# Tuning an antibody Fv against a DUF2917 domain

The starting design was an antibody Fv set against the strands and loops of a DUF2917 domain-containing protein from Verrucomicrobiaceae.

Target: MNPFVQVPAAFRRGKAPSMRLAYGQVFSRLLDASETLRFRVISGHLWITMEGRREDYHLSSGEILSMDGPGRLVAEGIEDGAVVEIA

Starting design: VH: QVQLVESGGGVVKPGGSLRVSCVVSGFTSPFGASHWVRQAPGKGLEWVSSINNADGTTNYAESVKGRFTISRDNAKNSLYLQMNSLRAEDTAVYYCARGPFASIRNRFLYPWGQGTLVTVSS VL: QAVVTQPPSVSGAPGQRVIISCTGSGSNLGADYGVHWYQQLPGTAPKLLIYGNNYRRSGVPDRFSGSKSGTSASLAITGLQAEDEADYYCQSLDSSLNFVFGGGTKLTVL

Residues are numbered sequentially along each chain, not by an antibody convention. All structures and outcomes here were computed, and none has been verified by measurement.

Heavy-chain CDR-H1 lay along the target's A22 to Q25. CDR-H3 ran across the middle of the site, resting on target Y23, W47 and I78, hydrogen-bonding to E76 through its backbone and forming a salt bridge with D56. Light-chain Y51, Y55 and S58 covered the neighboring patch of target H45, W47, H58, I78 and E79.

## CDR-H3 and CDR-H1

The first mutant changed P to G at heavy-chain position 100 and G to S at light-chain position 34. It scored below the starting design, which remained the baseline. The proline had nestled against target Y23, E76 and I78, whereas glycine only grazed E76, and heavy-chain F31 slid from target A22, G24 and Q25 to V26. Losing the ring probably cost both contact and loop stiffness. The light-chain position made no lasting contact in either form, though its share cannot be separated.

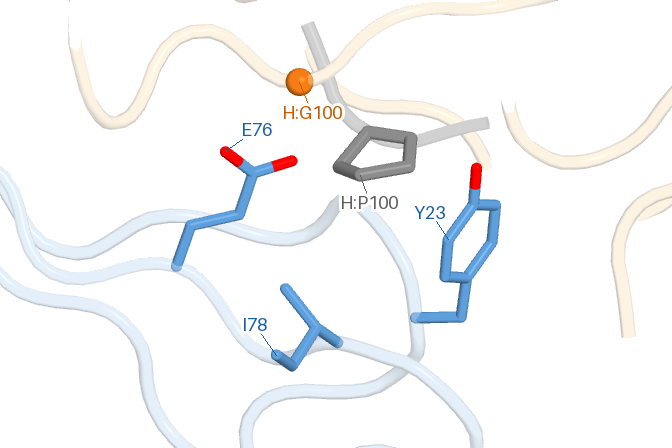
Heavy-chain P to G at position 100 beside target Y23, E76 and I78, with the old side chain gray, the new one orange and target residues blue. In every panel, a dashed line is a polar contact in that particular model; a bond that most other predictions lack is treated as absent in the text.

Changing G to Y at heavy-chain position 32 and R to F at heavy-chain position 105 made predicted binding far weaker. The complex could no longer be modelled reliably. The arginine had formed the salt bridge with target D56 and a hydrogen bond to the backbone of R54, and phenylalanine can do neither. Tyrosine may also have been too bulky where glycine had just brushed target G24.

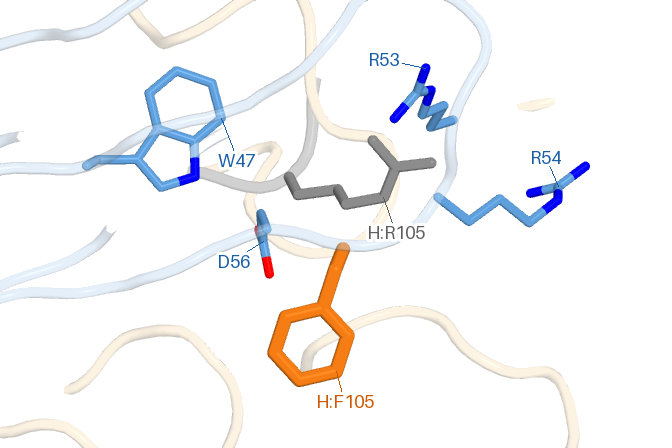
Heavy-chain R to F at position 105, with target W47, R53, R54 and D56.

A lone change of F to Y at heavy-chain position 31 was predicted to diminish binding. Phenylalanine had lain against target A22, G24 and Q25, but tyrosine scarcely reached G24. Farther away, heavy-chain F101 and A102 lost their backbone hydrogen bonds to target E76. In this loop sequence, the added hydroxyl apparently came with a shift in the whole fit.

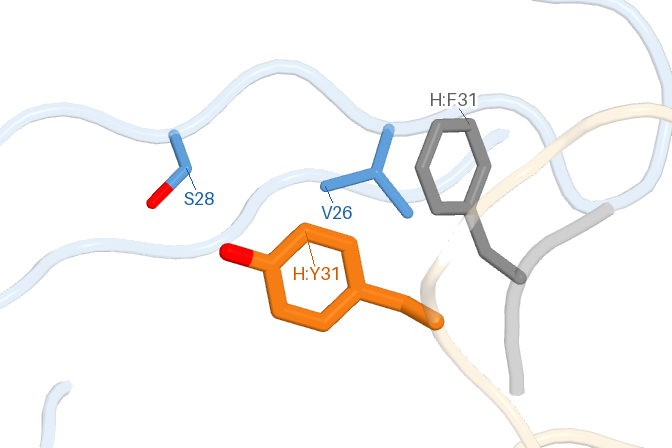
Heavy-chain F to Y at position 31, with the old binder laid onto the new pose near target V26 and S28.

The next mutant combined S to T at heavy-chain position 29 with G to D at heavy-chain position 99, and scored far below the baseline. Its placement was uncertain. The serine had rested on target Y23 and hydrogen-bonded to its backbone, while the glycine lightly touched the same residue. Either threonine's extra methyl or aspartate's bulk and charge could have crowded that spot.

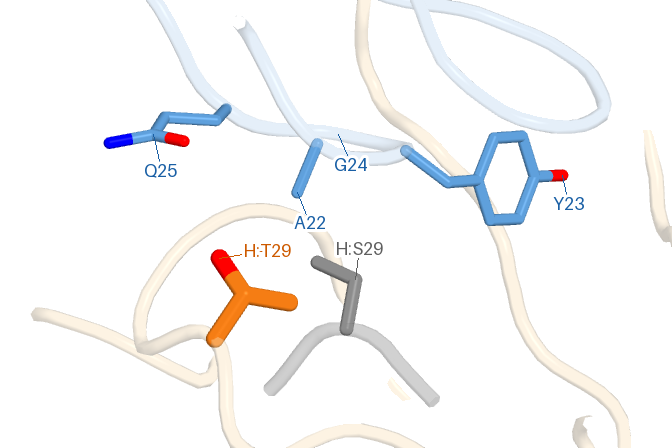
Heavy-chain S to T at position 29, with the mutant laid onto the baseline pose beside target A22, Y23, G24 and Q25.

With P to E at heavy-chain position 100, predicted binding was much weaker. No dependable structure emerged. The proline had sat among target Y23, E76 and I78, so glutamate would probably put one negative charge beside another while giving up a rigid, nonpolar contact.

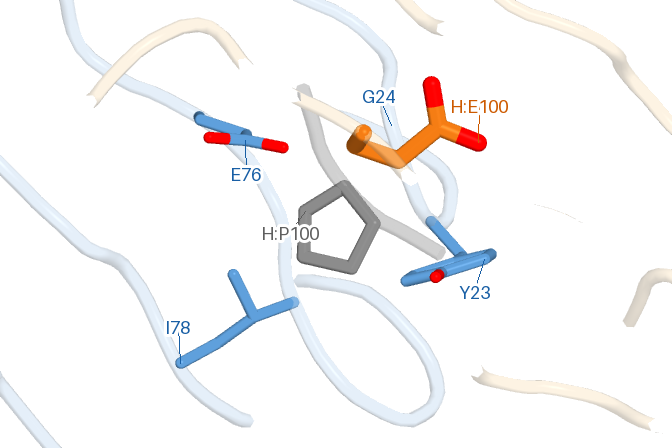
Heavy-chain P to E at position 100, with target Y23, G24, E76 and I78.

## The light-chain patch and the heavy-chain loops

Pairing F to W at heavy-chain position 31 with Y to R at light-chain position 51 was predicted to diminish binding sharply. The model could not settle on an arrangement. Although a framework residue, the tyrosine had contacted target W47, H58, I78 and E79, hydrogen-bonding to H58 and E79. Arginine might pair with E79 but would hardly replace that ring. Tryptophan may also have been too large for phenylalanine's place along target A22 to Q25.

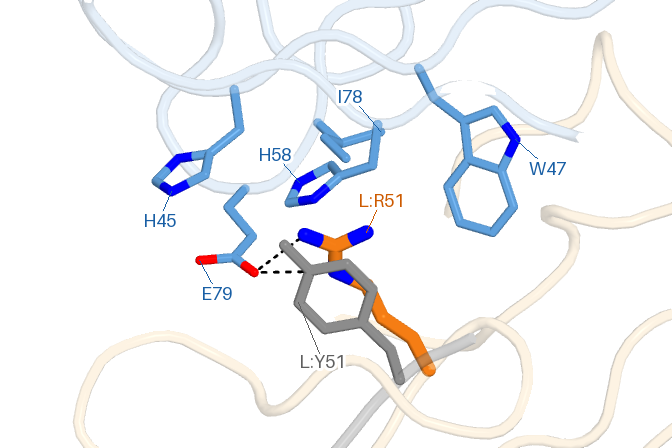
Light-chain Y to R at position 51, with target H45, W47, H58, I78 and E79.

A change of G to A at heavy-chain position 99 scored far below the baseline. Glycine had only skimmed target Y23, yet one added methyl left the Fv without a credible placement. The contacts alone do not explain this. The position may lack room for a side chain, or need a backbone shape that glycine adopts most easily.

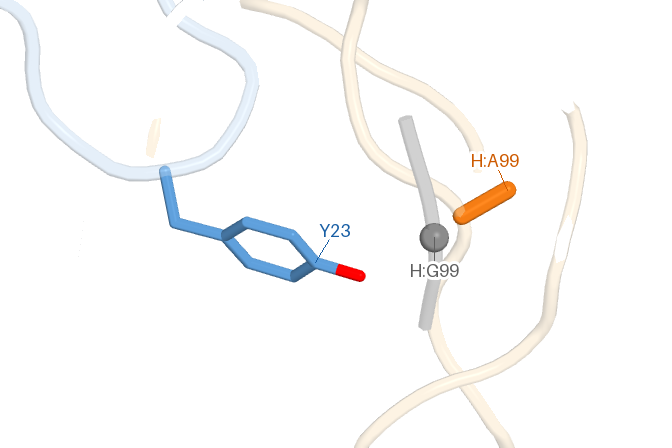
Heavy-chain G to A at position 99, with the mutant laid onto the baseline pose near target Y23.

Predicted binding was far weaker for G to S at heavy-chain position 99 together with Y to D at light-chain position 55. The modelled complex was unreliable. Serine, like alanine, added a side chain near target Y23 where there had been none. Aspartate meanwhile removed a ring that had lain against target W47 and H58, so both changes were plausible liabilities.

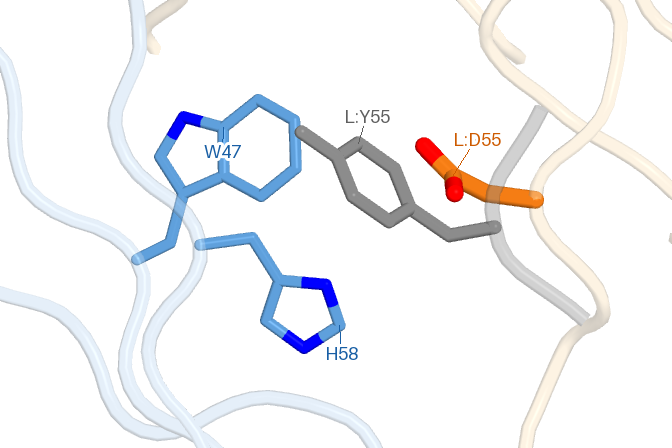
Light-chain Y to D at position 55, with target W47 and H58.

Another mutant carried S to D at heavy-chain position 103 and R to N at light-chain position 56. It scored well below the baseline, by a large margin, and its docking was uncertain. The serine had hydrogen-bonded to target D56, which an aspartate would probably repel. The arginine had made only glancing contact with target E79, but its loss also removed positive charge near an acidic surface.

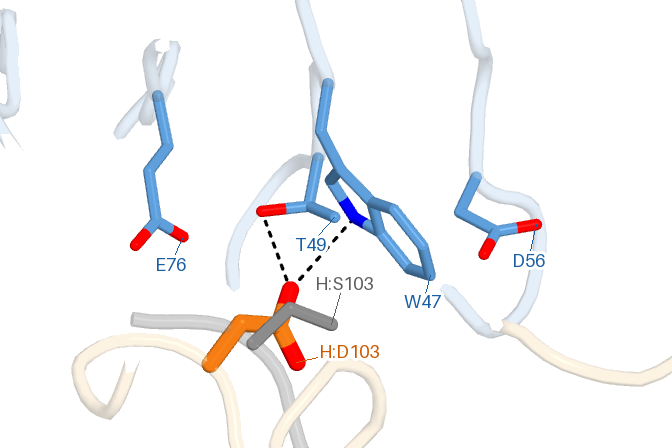
Heavy-chain S to D at position 103, with target W47, T49, D56 and E76.

Changing P to D at heavy-chain position 100 and D to M at light-chain position 32 was predicted to diminish binding greatly. No trustworthy structure resulted. The light-chain aspartate had been only marginally in touch with target R54. The proline's replacement was the likelier cause, since it put an acid beside target E76 as glutamate had, but this pair did not isolate it.

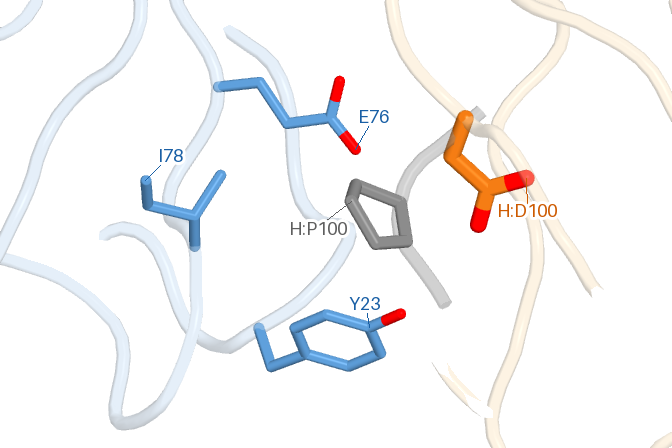
Heavy-chain P to D at position 100, with target Y23, E76 and I78.

## Along CDR-H1

A change of F to L at heavy-chain position 27 scored above the baseline and was carried forward. Neither residue made sustained contact with the target. Heavy-chain F31 even lost its contact with target A22, and heavy-chain F108 loosened from Y23. The contacts do not account for the gain, although leucine may have altered how the loop settled.

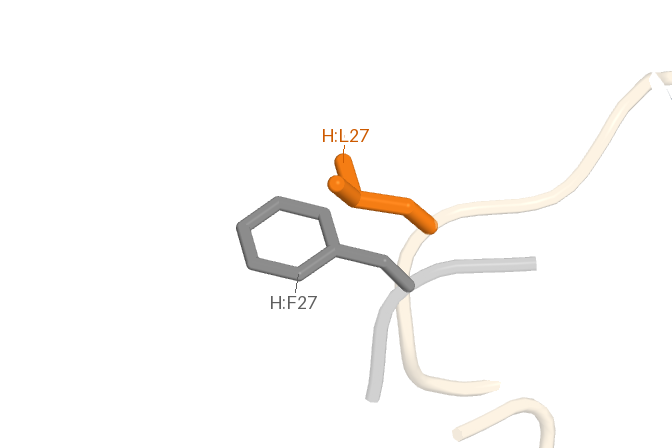
Heavy-chain F to L at position 27, with no target residue close enough to be drawn.

Adding T to D at heavy-chain position 28 and F to Y at heavy-chain position 31 made predicted binding stronger, and this mutant became the baseline. Position 28 stayed clear of the target. The tyrosine kept phenylalanine's contacts with target G24 and Q25 and regained A22. The same tyrosine had scored lower earlier, so its value probably depended on heavy-chain L27, D28 or both. A rejected change can deserve another try once its neighbors differ.

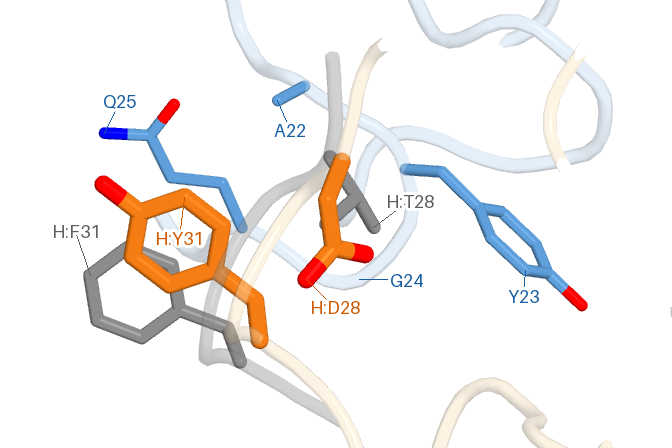
Heavy-chain F to Y at position 31 and T to D at position 28, with target A22, Y23, G24 and Q25.

## CDR-H3 around target W47 and E76

Together, N to T at heavy-chain position 106 and F to W at heavy-chain position 108 were predicted to boost binding, and both entered the baseline. Threonine kept asparagine's contact with target W47 and added a hydrogen bond to E76. Where phenylalanine had only brushed target Y23, tryptophan hydrogen-bonded to it and reached W47 and I78. These gains seemingly outweighed the lost hydrogen bonds from heavy-chain S103 to target D56 and from light-chain S58 to target H45. Neither change could be credited alone.

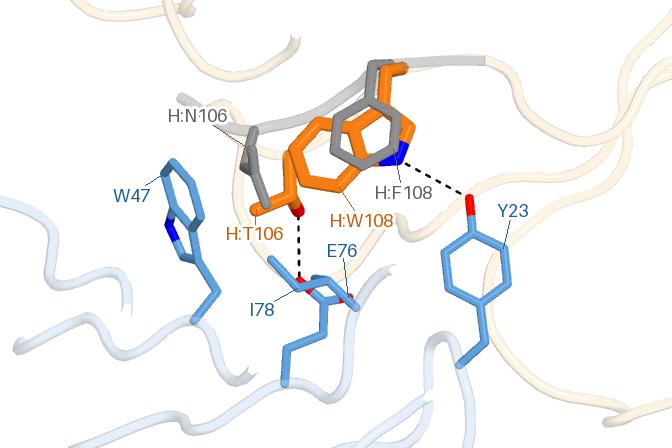
Heavy-chain N to T at position 106 and F to W at position 108, with target Y23, W47, E76 and I78.

With F to R at heavy-chain position 101, predicted binding was about the same, so the baseline stood. Both residues hydrogen-bonded to target E76 through the backbone, which probably explains why such different side chains served equally. Heavy-chain S103 regained its bond to target D56, and light-chain R57 formed a salt bridge with target D80, without net benefit.

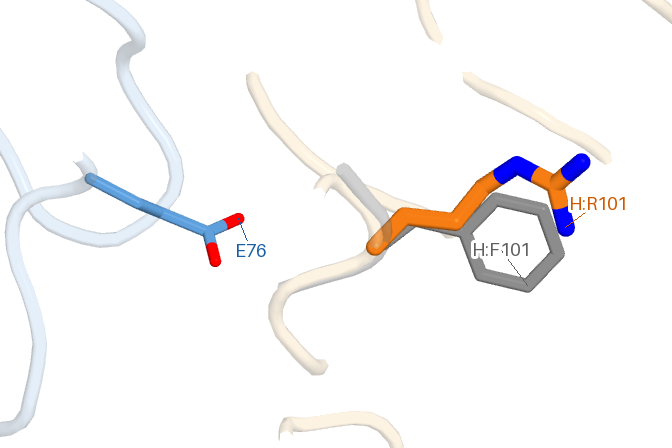
Heavy-chain F to R at position 101, with target E76.

A change of W to Y at heavy-chain position 108 scored roughly level with the baseline and was not kept. Tyrosine gave up tryptophan's hydrogen bond to target Y23 and its contacts with W47 and I78, instead leaning on Y23 and bonding to the backbone of E79. Heavy-chain T106 lost its bond to target E76, while heavy-chain G32 and S103 gained bonds to target G24 and D56. The exchanges appeared to cancel.

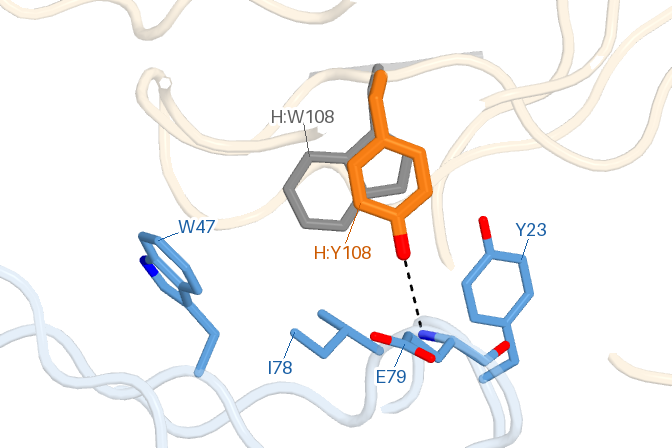
Heavy-chain W to Y at position 108, with target Y23, W47, I78 and E79.

## The complex and the target's preferences

The best design carried heavy-chain L27, D28, Y31, T106 and W108, with the light chain unchanged. It scored far above the start, and its predicted interface was moderately confident.

Final design: VH: QVQLVESGGGVVKPGGSLRVSCVVSGLDSPYGASHWVRQAPGKGLEWVSSINNADGTTNYAESVKGRFTISRDNAKNSLYLQMNSLRAEDTAVYYCARGPFASIRTRWLYPWGQGTLVTVSS VL: QAVVTQPPSVSGAPGQRVIISCTGSGSNLGADYGVHWYQQLPGTAPKLLIYGNNYRRSGVPDRFSGSKSGTSASLAITGLQAEDEADYYCQSLDSSLNFVFGGGTKLTVL

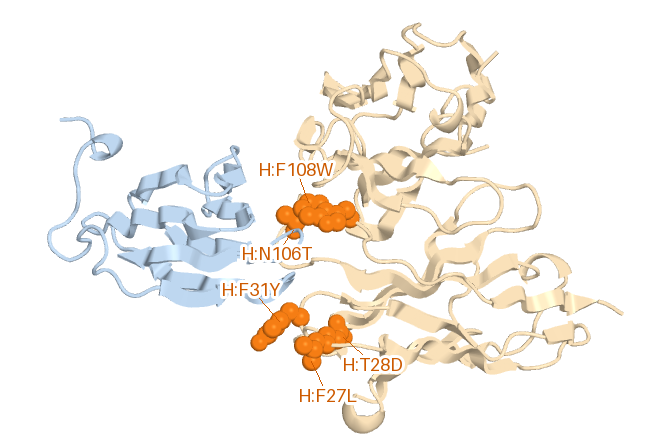
The whole final complex, with the target pale blue, the binder pale orange and the side chains that differ from the start as orange spheres.

The predictions favor aromatic rings over the target's W47, H58 and I78 patch: light-chain Y51 and Y55, joined by tryptophan at heavy-chain position 108, where tyrosine did equally well by contacting Y23 and E79 instead. Along target A22 to Q25, they favor small, polar heavy-chain S29 and an aromatic at heavy-chain position 31, with tyrosine succeeding only alongside L27 and D28.

The target's acidic residues were best met by hydrogen-bond donors and positive charge. The backbone of heavy-chain positions 101 and 102, along with T106, served E76, heavy-chain R105 paired with D56, and light-chain Y51 and S58 bonded to E79.

Above all, the predictions favor keeping heavy-chain G99 and P100. They argue against any added bulk at position 99 and against an acid at position 100. More tentatively, since these changes came in pairs, they discourage an acid at heavy-chain position 103, the loss of heavy-chain R105, and charged replacements for light-chain Y51 or Y55.